# Mutating a minibinder against SecD

A methionine, set on a strand among other nonpolar residues, marked the binding site on the target, preprotein translocase subunit SecD from Armatimonas. All structures and outcomes here were computed from models of the interface, not measured.

Target sequence: MCTLTTSLTLLLLVLAGCQKSAPPTPLTFYTLSATKVEGGQFLDTEHYPKLGYIAATPELSLTHLESATPQTTSPKGSKASVIQVRLTPDDTKKLTAFTQGALHKTIVIRLGKTILMAPKVNEALTRPDLGIALREGPNTQTIEAGLKKLAE

Starting minibinder, 89 residues: MKAKIYLFDFDEEVDVDLSPEILAALKEAAKEGTSVFIEYEVPEPKPGKKKKKAVKAVQYYFEPLYDDDELEVWVQSENGKLIGKITLD

The predicted pose of the binder on its target:
């Protein structure tokens, strides 16, 4: 009787201490396809009109970054913002494997539904650092905050 | 083949030898308004020194410039920092 009451009290404290904000929106990677993908979607946005198809689930999904640092110096007249992200060693290996499989293809990098980049892969990425160059726009602060939240 | 890179931190242009394959990849990406993941070496000028430091560049750029006379490609270092730009013919 006392043991059950004590266990319930401790359980409630643990549950209250474990209630945190929703997990952050992941940084996701897809291979772009010119043809329909079963269960996937067609990407067609203002900055990426008629881009192509992606699968329903990303090929790589990063839920944690070691860091996300906006570049503090940019040349005047630059229309790009750059955020330097650093991956964990394990996720770097996954990114290398993903980019090896996507050689000479276009990939799509997203934060949630927002397309950040759609680069062509001329060689695999083997380093933990990735500079995410964003188009000038009103979303830059929101994207920066989202990437920084992954680095917390 | 030589290209000119303007290095922001040095306020200086340097010559870089690019293979025809790398140059073509950079030109194609710039014309299509896309980035390209590609690696090559970029010398850094040092005043009064005989030998320039070389750094690796990894190209992640977002804003290729479409004009009739030139294409611009943003140059990033291996740690993803924007360090300069190449003007392509």
């Amino acid at each position: 009787m006392c043991t059950l009451t004590t266990s319930l009290t401790l359980l409630l404290l643990v549950l209250a201490g474990c209630q945190k904000s929703a997990p952050p929106t992941p940084l996701t990677f897809y291979t772009l396809s010119a043809t329909k993908v079963e269960g996937g979607q067609f990407l067609d946005t203002e900055h990426y009109p008629k881009l192509g198809y992606i699968a329903a689930t990303p090929e790589l999904s990063l839920t944690h970054l070691e860091s996300a640092t906006p570049q503090t110096t940019s040349p005047k007249g630059s229309k790009a913002s750059v955020i330097q992200v650093r991956l964990t060693p394990d996720d770097t290996k996954k990114l290398t494997a993903f980019t090896q499989g996507a050689l000479h293809k276009t990939i799509v990098i997203r934060l949630g539904k927002t397309i950040l980049m759609a680069p062509k892969v001329n060689e695999a990425l083997t380093r933990p650092d990735l500079g995410i160059a964003l188009r000038e726009g009103p979303n830059t602060q929101t994207i920066e905050a989202g990437l920084k939240k992954l680095a917390e | 083949m030589k290209a000119k890179i303007y290095l922001f931190d040095f306020d200086e242009e340097v010559d870089v030898d690019l293979s025809p394959e790398i140059l073509a990849a950079l030109k194609e990406a710039a014309k299509e308004g896309t980035s390209v993941f590609i690696e090559y070496e970029v010398p850094e000028p040092k005043p009064g020194k005989k030998k320039k430091k070389a750094v690796k560049a990894v190209q992640y750029y977002f804003e290729p410039l479409y004009d009739d006379d030139e294409l611009e490609v943003w140059v990033q270092s291996e740690n993803g920092k924007l360090i300069g730009k190449i003007t392509l013919d």

That methionine was the target's Met117. Binder Phe37 rested against it and against target Ile107, Pro119, Val121, Leu125 and Leu130, while the binder strand from Ser35 to Phe37 made backbone hydrogen bonds with target Lys120, Asn122 and Glu123. Elsewhere, the binder loop from Glu78 to Leu82 met target Gln71, Pro75, Val82, Gln84, Arg127 and Asp129. Each variant was made from the working design, the best found so far, and compared with it.

1. Phenylalanine in place of Gln76 was a predicted improvement on the starting binder. The glutamine, on a binder strand, had only grazed target Val82, Gly131 and Ala133, whereas the ring settled against Val82 and Gly131. Glycine has no side chain, so a flat ring can lie close to its backbone, which probably helped here. Binder Trp74 also gained contact with target Ala133, although contacts with target Arg135 and Asp129 were lost. The mutation was kept.

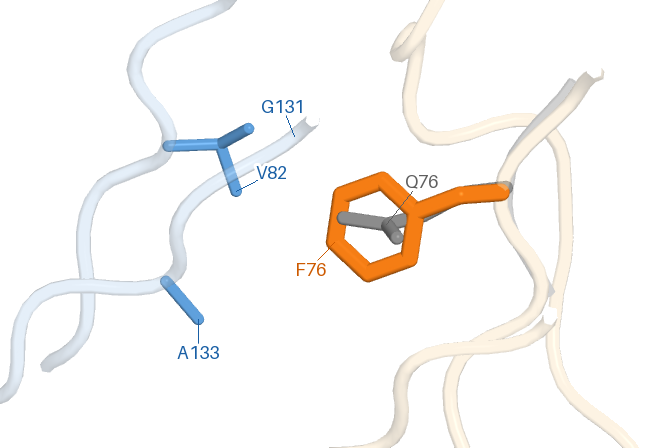
Phenylalanine (orange) in place of binder Gln76 (gray), with target Val82, Gly131 and Ala133 (blue). Dashes in these pictures mark polar contacts in a single prediction; some don't hold up in repeat predictions, and the text doesn't count them.

2. With methionine in place of Gln59, predicted affinity declined from that of the working design. This binder strand glutamine had touched target Met117 and Gly131 and hydrogen-bonded to the Gly131 backbone. Methionine, which lacks the amide, found no lasting contact, and binder Phe37 lost touch with target Val121. These losses may explain the decline, and Gln59 stayed.

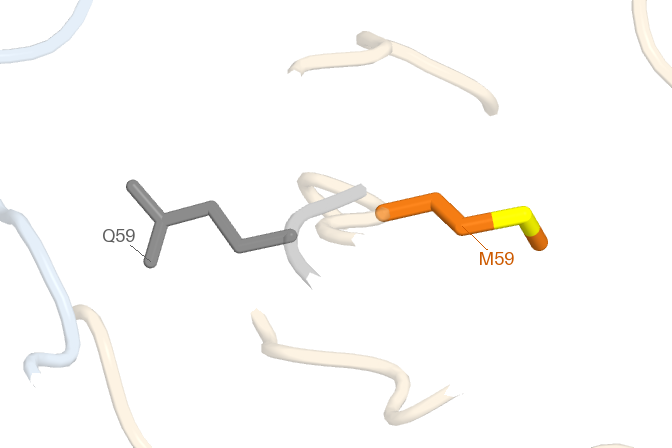
Methionine in place of binder Gln59, with the old binder overlaid on the new pose and no target residue near enough to draw.

3. Glutamine in place of Leu82 yielded a binder expected to grip the target far less firmly. The leucine, in a binder loop, had leaned on target Val82 and hydrogen-bonded through its backbone to target Gln71. The variant could not be placed reliably on the target, so its contacts were unknown, but a polar amide is plausibly a poor partner for valine. Leu82 was retained.

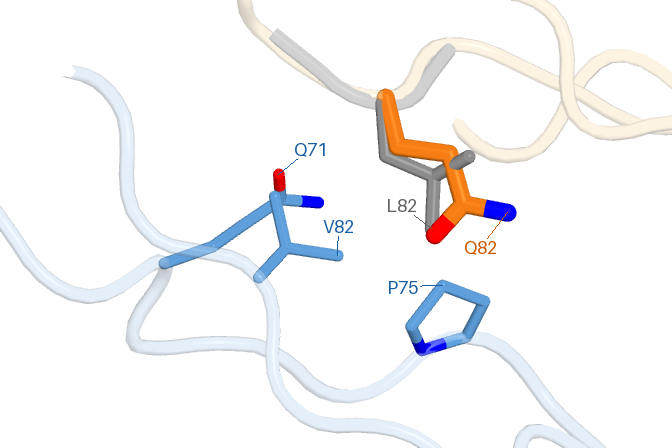
Glutamine in place of binder Leu82, with target Gln71, Pro75 and Val82.

4. Glycine in place of Ala25, tryptophan in place of Phe37 and leucine in place of Phe76 together made a large predicted regression. The tryptophan reached target Ile107 and Ile109 but gave up Met117 and the backbone bond to Glu123. The leucine held target Gly131 but lost Val82. Glycine, which tends to loosen helices, removed the binder helix's faint contact with target Asn122. Any of the three could have contributed, and none was kept.

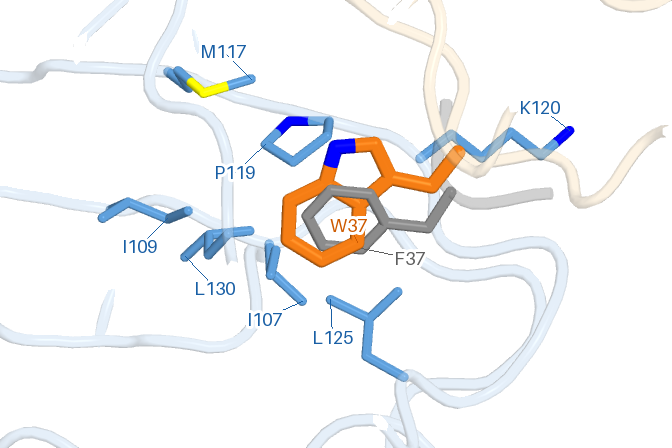
Tryptophan in place of binder Phe37, with target Ile107, Ile109, Met117, Pro119, Lys120, Leu125 and Leu130.

5. With alanine in place of Glu39, predicted affinity improved over that of the working design. The glutamate, in a binder loop, had held its negative charge close to target Glu123. Alanine preserved the backbone hydrogen bond to that residue and presumably relieved the repulsion. The gain came even though binder Glu78 lost its salt bridge to target Arg127, and Ala39 was carried forward.

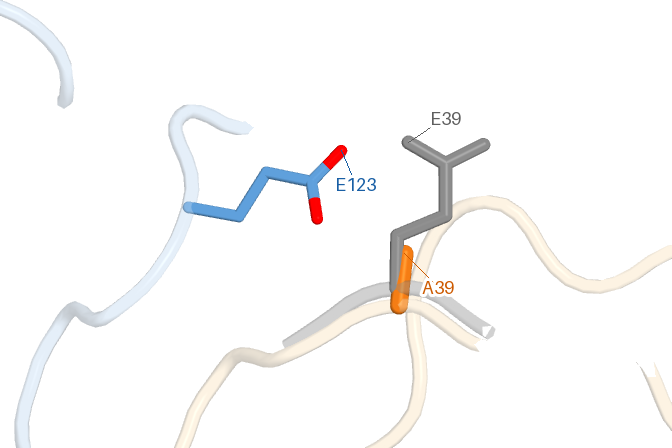
Alanine in place of binder Glu39, with target Glu123.

6. Tyrosine in place of Phe76 gave a binder predicted to hold the target far less firmly. The phenylalanine had lain against target Val82 and Gly131, and no trustworthy arrangement of the complex emerged with tyrosine. The two differ only by a hydroxyl, which may have lacked either room or a hydrogen-bonding partner. Phe76 stayed.

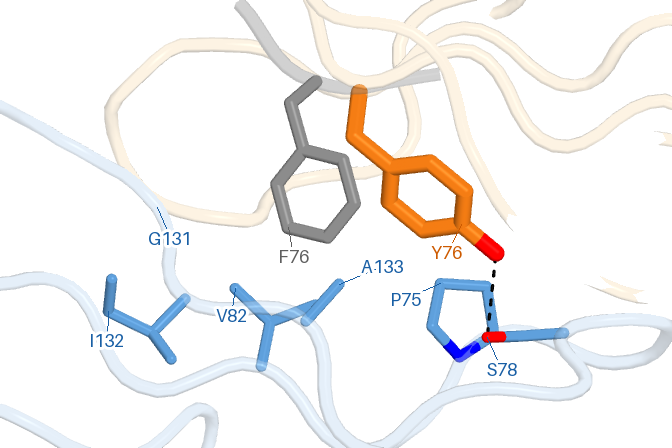
Tyrosine in place of binder Phe76, with target Pro75, Ser78, Val82, Gly131, Ile132 and Ala133.

7. Glycine in place of Ser35, tyrosine in place of Glu63 and aspartate in place of Gly80 amounted to a large computed regression. Binder Ser35 had contacted target Pro119 and paired with the Lys120 backbone, binder Glu63 had formed a salt bridge with target Arg135, and binder Gly80 had skimmed target Gln84 and Asp129 through Gly131. The new complex was too uncertain to interpret. A floppier strand, a lost salt bridge and repulsion from target Asp129 were all possible causes, and the set was dropped.

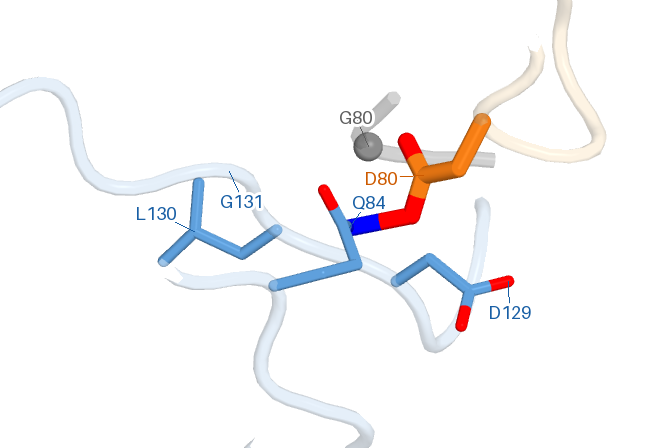
Aspartate in place of binder Gly80, with target Gln84, Asp129, Leu130 and Gly131.

8. With tryptophan in place of Ser35, modelled affinity fell. The larger residue preserved the serine's contacts with target Pro119 and Lys120 and added Met117 and Ala133. However, binder Glu28 lost its salt bridge to target Lys120, and binder Trp74 parted from target Pro75 and Ser78. Accommodating the bulky ring seemed to cost more elsewhere than it gained locally, and Ser35 remained.

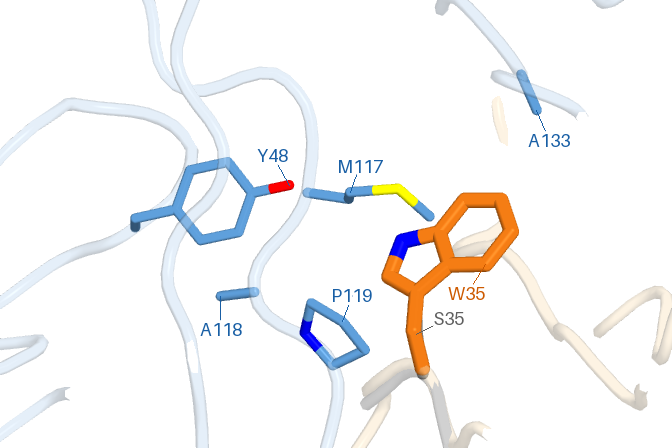
Tryptophan in place of binder Ser35, with target Tyr48, Met117, Ala118, Pro119 and Ala133.

9. Methionine in place of Val36 yielded a binder with a weaker predicted grip. Valine had sat against target Lys120 and Asn122, which methionine only brushed, and the salt bridge from binder Glu28 to target Lys120 disappeared. Valine's branched side chain favors strands and may have kept this one better seated. The mutation was discarded.

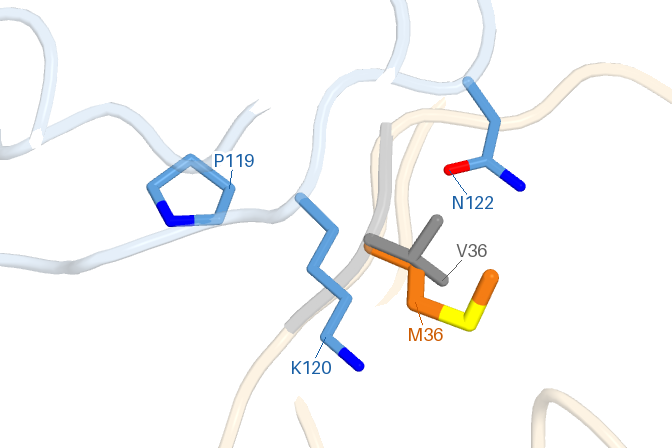
Methionine in place of binder Val36, with target Pro119, Lys120 and Asn122.

10. Aspartate in place of Phe8, valine in place of Ile38 and glutamate in place of Phe76 were together a steep predicted regression. Binder position 8 lost target Pro75, while position 38 still touched target Asn122. The glutamate exchanged the ring's contacts with target Val82 and Gly131 for a hydrogen bond to Gln84 and a salt bridge with Arg127, and binder Leu82 also left target Val82. The new polar bonds apparently did not repay the lost nonpolar contact, though no single mutation could be blamed. None was kept.

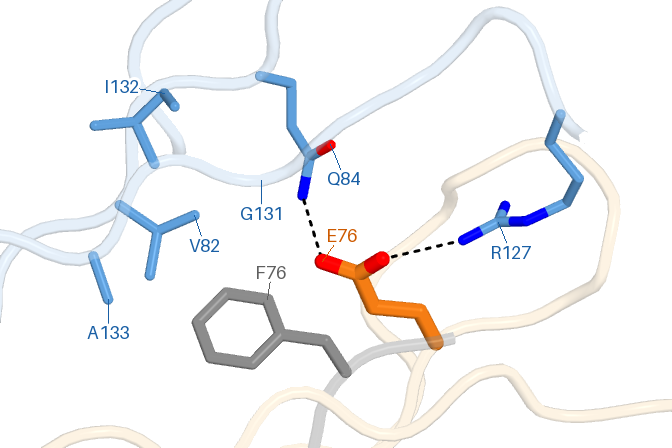
Glutamate in place of binder Phe76, with target Val82, Gln84, Arg127, Gly131, Ile132 and Ala133.

11. With phenylalanine in place of Tyr61, predicted affinity stayed about level. Without its hydroxyl, this binder loop residue went from glancing to fuller contact with target Ala133. That small change brought no evident benefit, and the working design kept Tyr61.

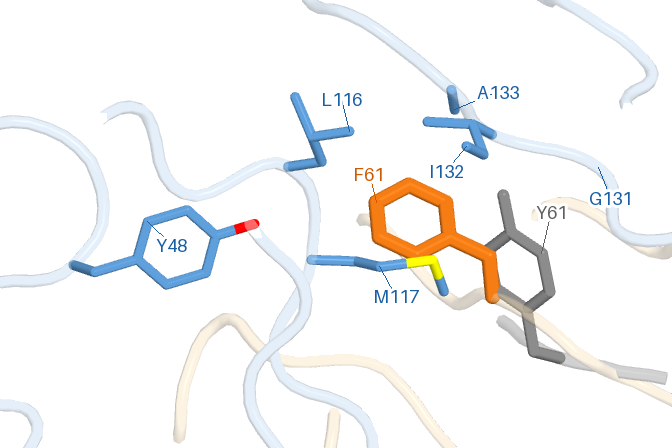
Phenylalanine in place of binder Tyr61, with target Tyr48, Leu116, Met117, Gly131, Ile132 and Ala133.

12. Glutamate in place of Ser35, serine in place of Phe37 and leucine in place of Lys81 produced a binder expected to grip less firmly. The glutamate added contact with target Met117 and hydrogen bonds to target Tyr48 and Ala118, while the leucine touched target Gln84 as lysine had. The serine maintained the backbone pairing and added a bond to target Glu123, but vacated the nonpolar patch around target Met117, Val121 and Leu130. Losing the ring was the likeliest cause, although it was not tested alone. The set was rejected.

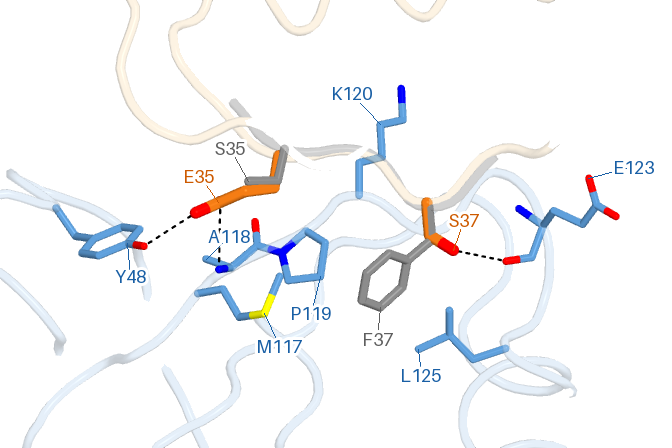
Serine in place of binder Phe37 and glutamate in place of binder Ser35, with target residues including Tyr48, Met117, Pro119 and Glu123.

13. Alanine in place of Gln59 made essentially no predicted change. In this working design the glutamine only brushed target Leu130, and alanine made no stable contact, while neighboring binder Tyr60 picked up target Met117 and Gly131. Unlike in the earlier methionine variant, there was no hydrogen bond to lose, which may explain the milder result. Gln59 stayed.

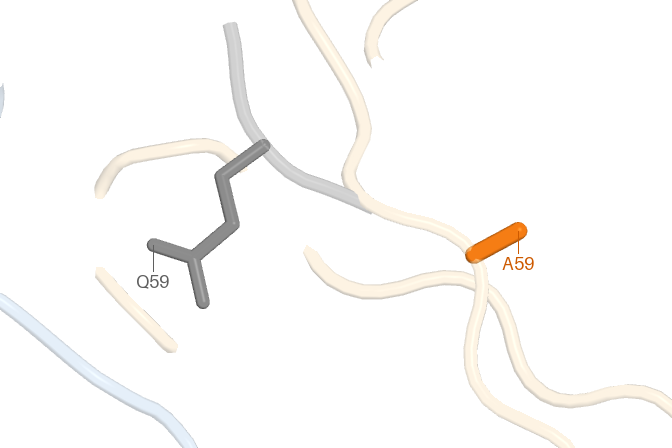
Alanine in place of binder Gln59, with the old binder overlaid on the new pose and no target residue near enough to draw.

14. With phenylalanine in place of Tyr40, glutamine in place of Lys56 and aspartate in place of Leu65, computed affinity rose. None of these binder positions, the first two in strands and the third in a loop, consistently touched the target before or after, and binder Leu82 lost contact with target Pro75. The contacts did not explain the gain. All three mutations entered the working design.

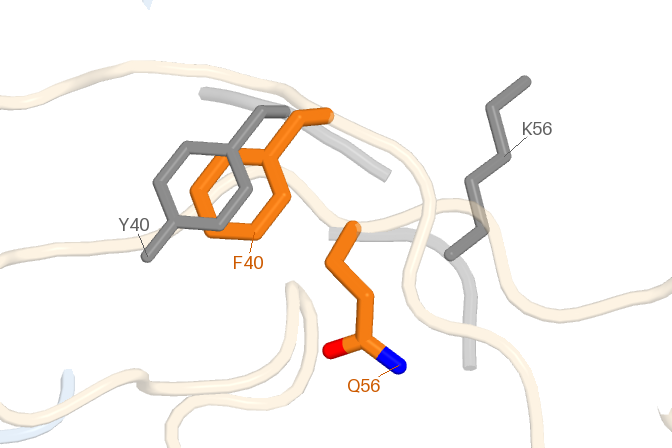
Glutamine in place of binder Lys56 and phenylalanine in place of binder Tyr40, with the old binder overlaid on the new pose and no target residue near enough to draw.

15. Alanine in place of Tyr60, aspartate in place of Phe62 and aspartate in place of Glu63 yielded a binder predicted to grip more firmly. Within this binder loop, position 60 had no lasting target contact before or after, Asp62 just reached target Lys79, and position 63 lost a faint contact with target Arg135. Binder Ile38 also parted from target Asn122. Attraction to the target's lysine may have helped, but such slight contacts left the gain largely unexplained. All three mutations were kept.

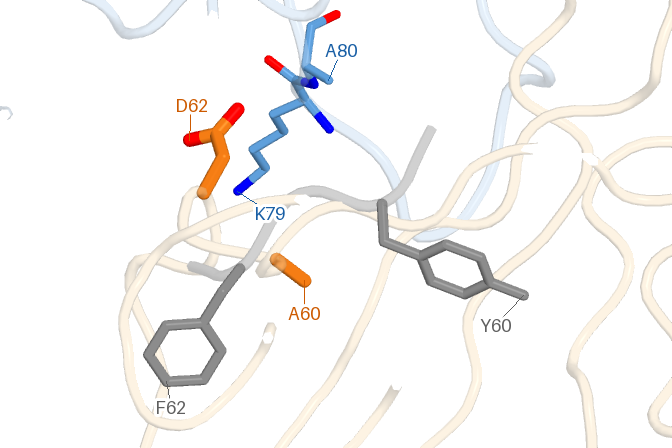
Aspartate in place of binder Phe62 and alanine in place of binder Tyr60, with the old binder overlaid on the new pose beside target Lys79 and Ala80.

That variant was the best overall, with a confidently modelled interface and far better predicted binding than the start. Its new residues were Ala39, Phe40, Gln56, Ala60, Asp62, Asp63, Asp65 and Phe76.

Final sequence: MKAKIYLFDFDEEVDVDLSPEILAALKEAAKEGTSVFIAFEVPEPKPGKKKKKAVQAVQAYDDPDYDDDELEVWVFSENGKLIGKITLD

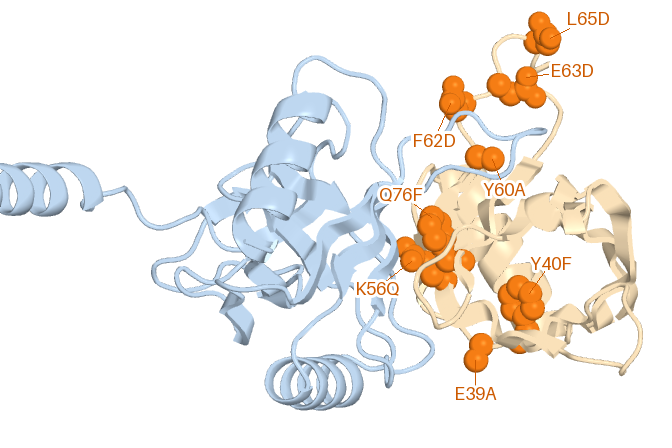
The final complex, with the target pale blue, the binder pale orange and side chains that differ from the start as orange spheres.

For this target, the predictions favored a binder strand paired with the backbone of target Lys120, Asn122 and Glu123. That strand did best with a small serine at 35, a branched valine at 36 and a phenylalanine at 37 covering target Met117, Pro119, Val121, Leu125 and Leu130. Alongside it, binder Glu28 formed a salt bridge with target Lys120, and a small neutral residue at binder position 39 suited target Glu123. The other favored feature was nonpolar cover for target Val82, supplied by binder Leu82 and by binder Phe76, which also lay on target Gly131. In the final model, binder Gln56, Tyr61 and Asn79 supplied hydrogen bonds to target Gly131, Arg135 and Arg127 respectively, though the value of those bonds was not isolated.

The predictions disfavored polar groups at binder positions 76 and 82, even a single hydroxyl on the ring, as well as tryptophan at 35, methionine at 36 or 59, and a negative charge beside target Glu123. Variants that shrank or enlarged binder Phe37 also fared worse, although both carried other mutations.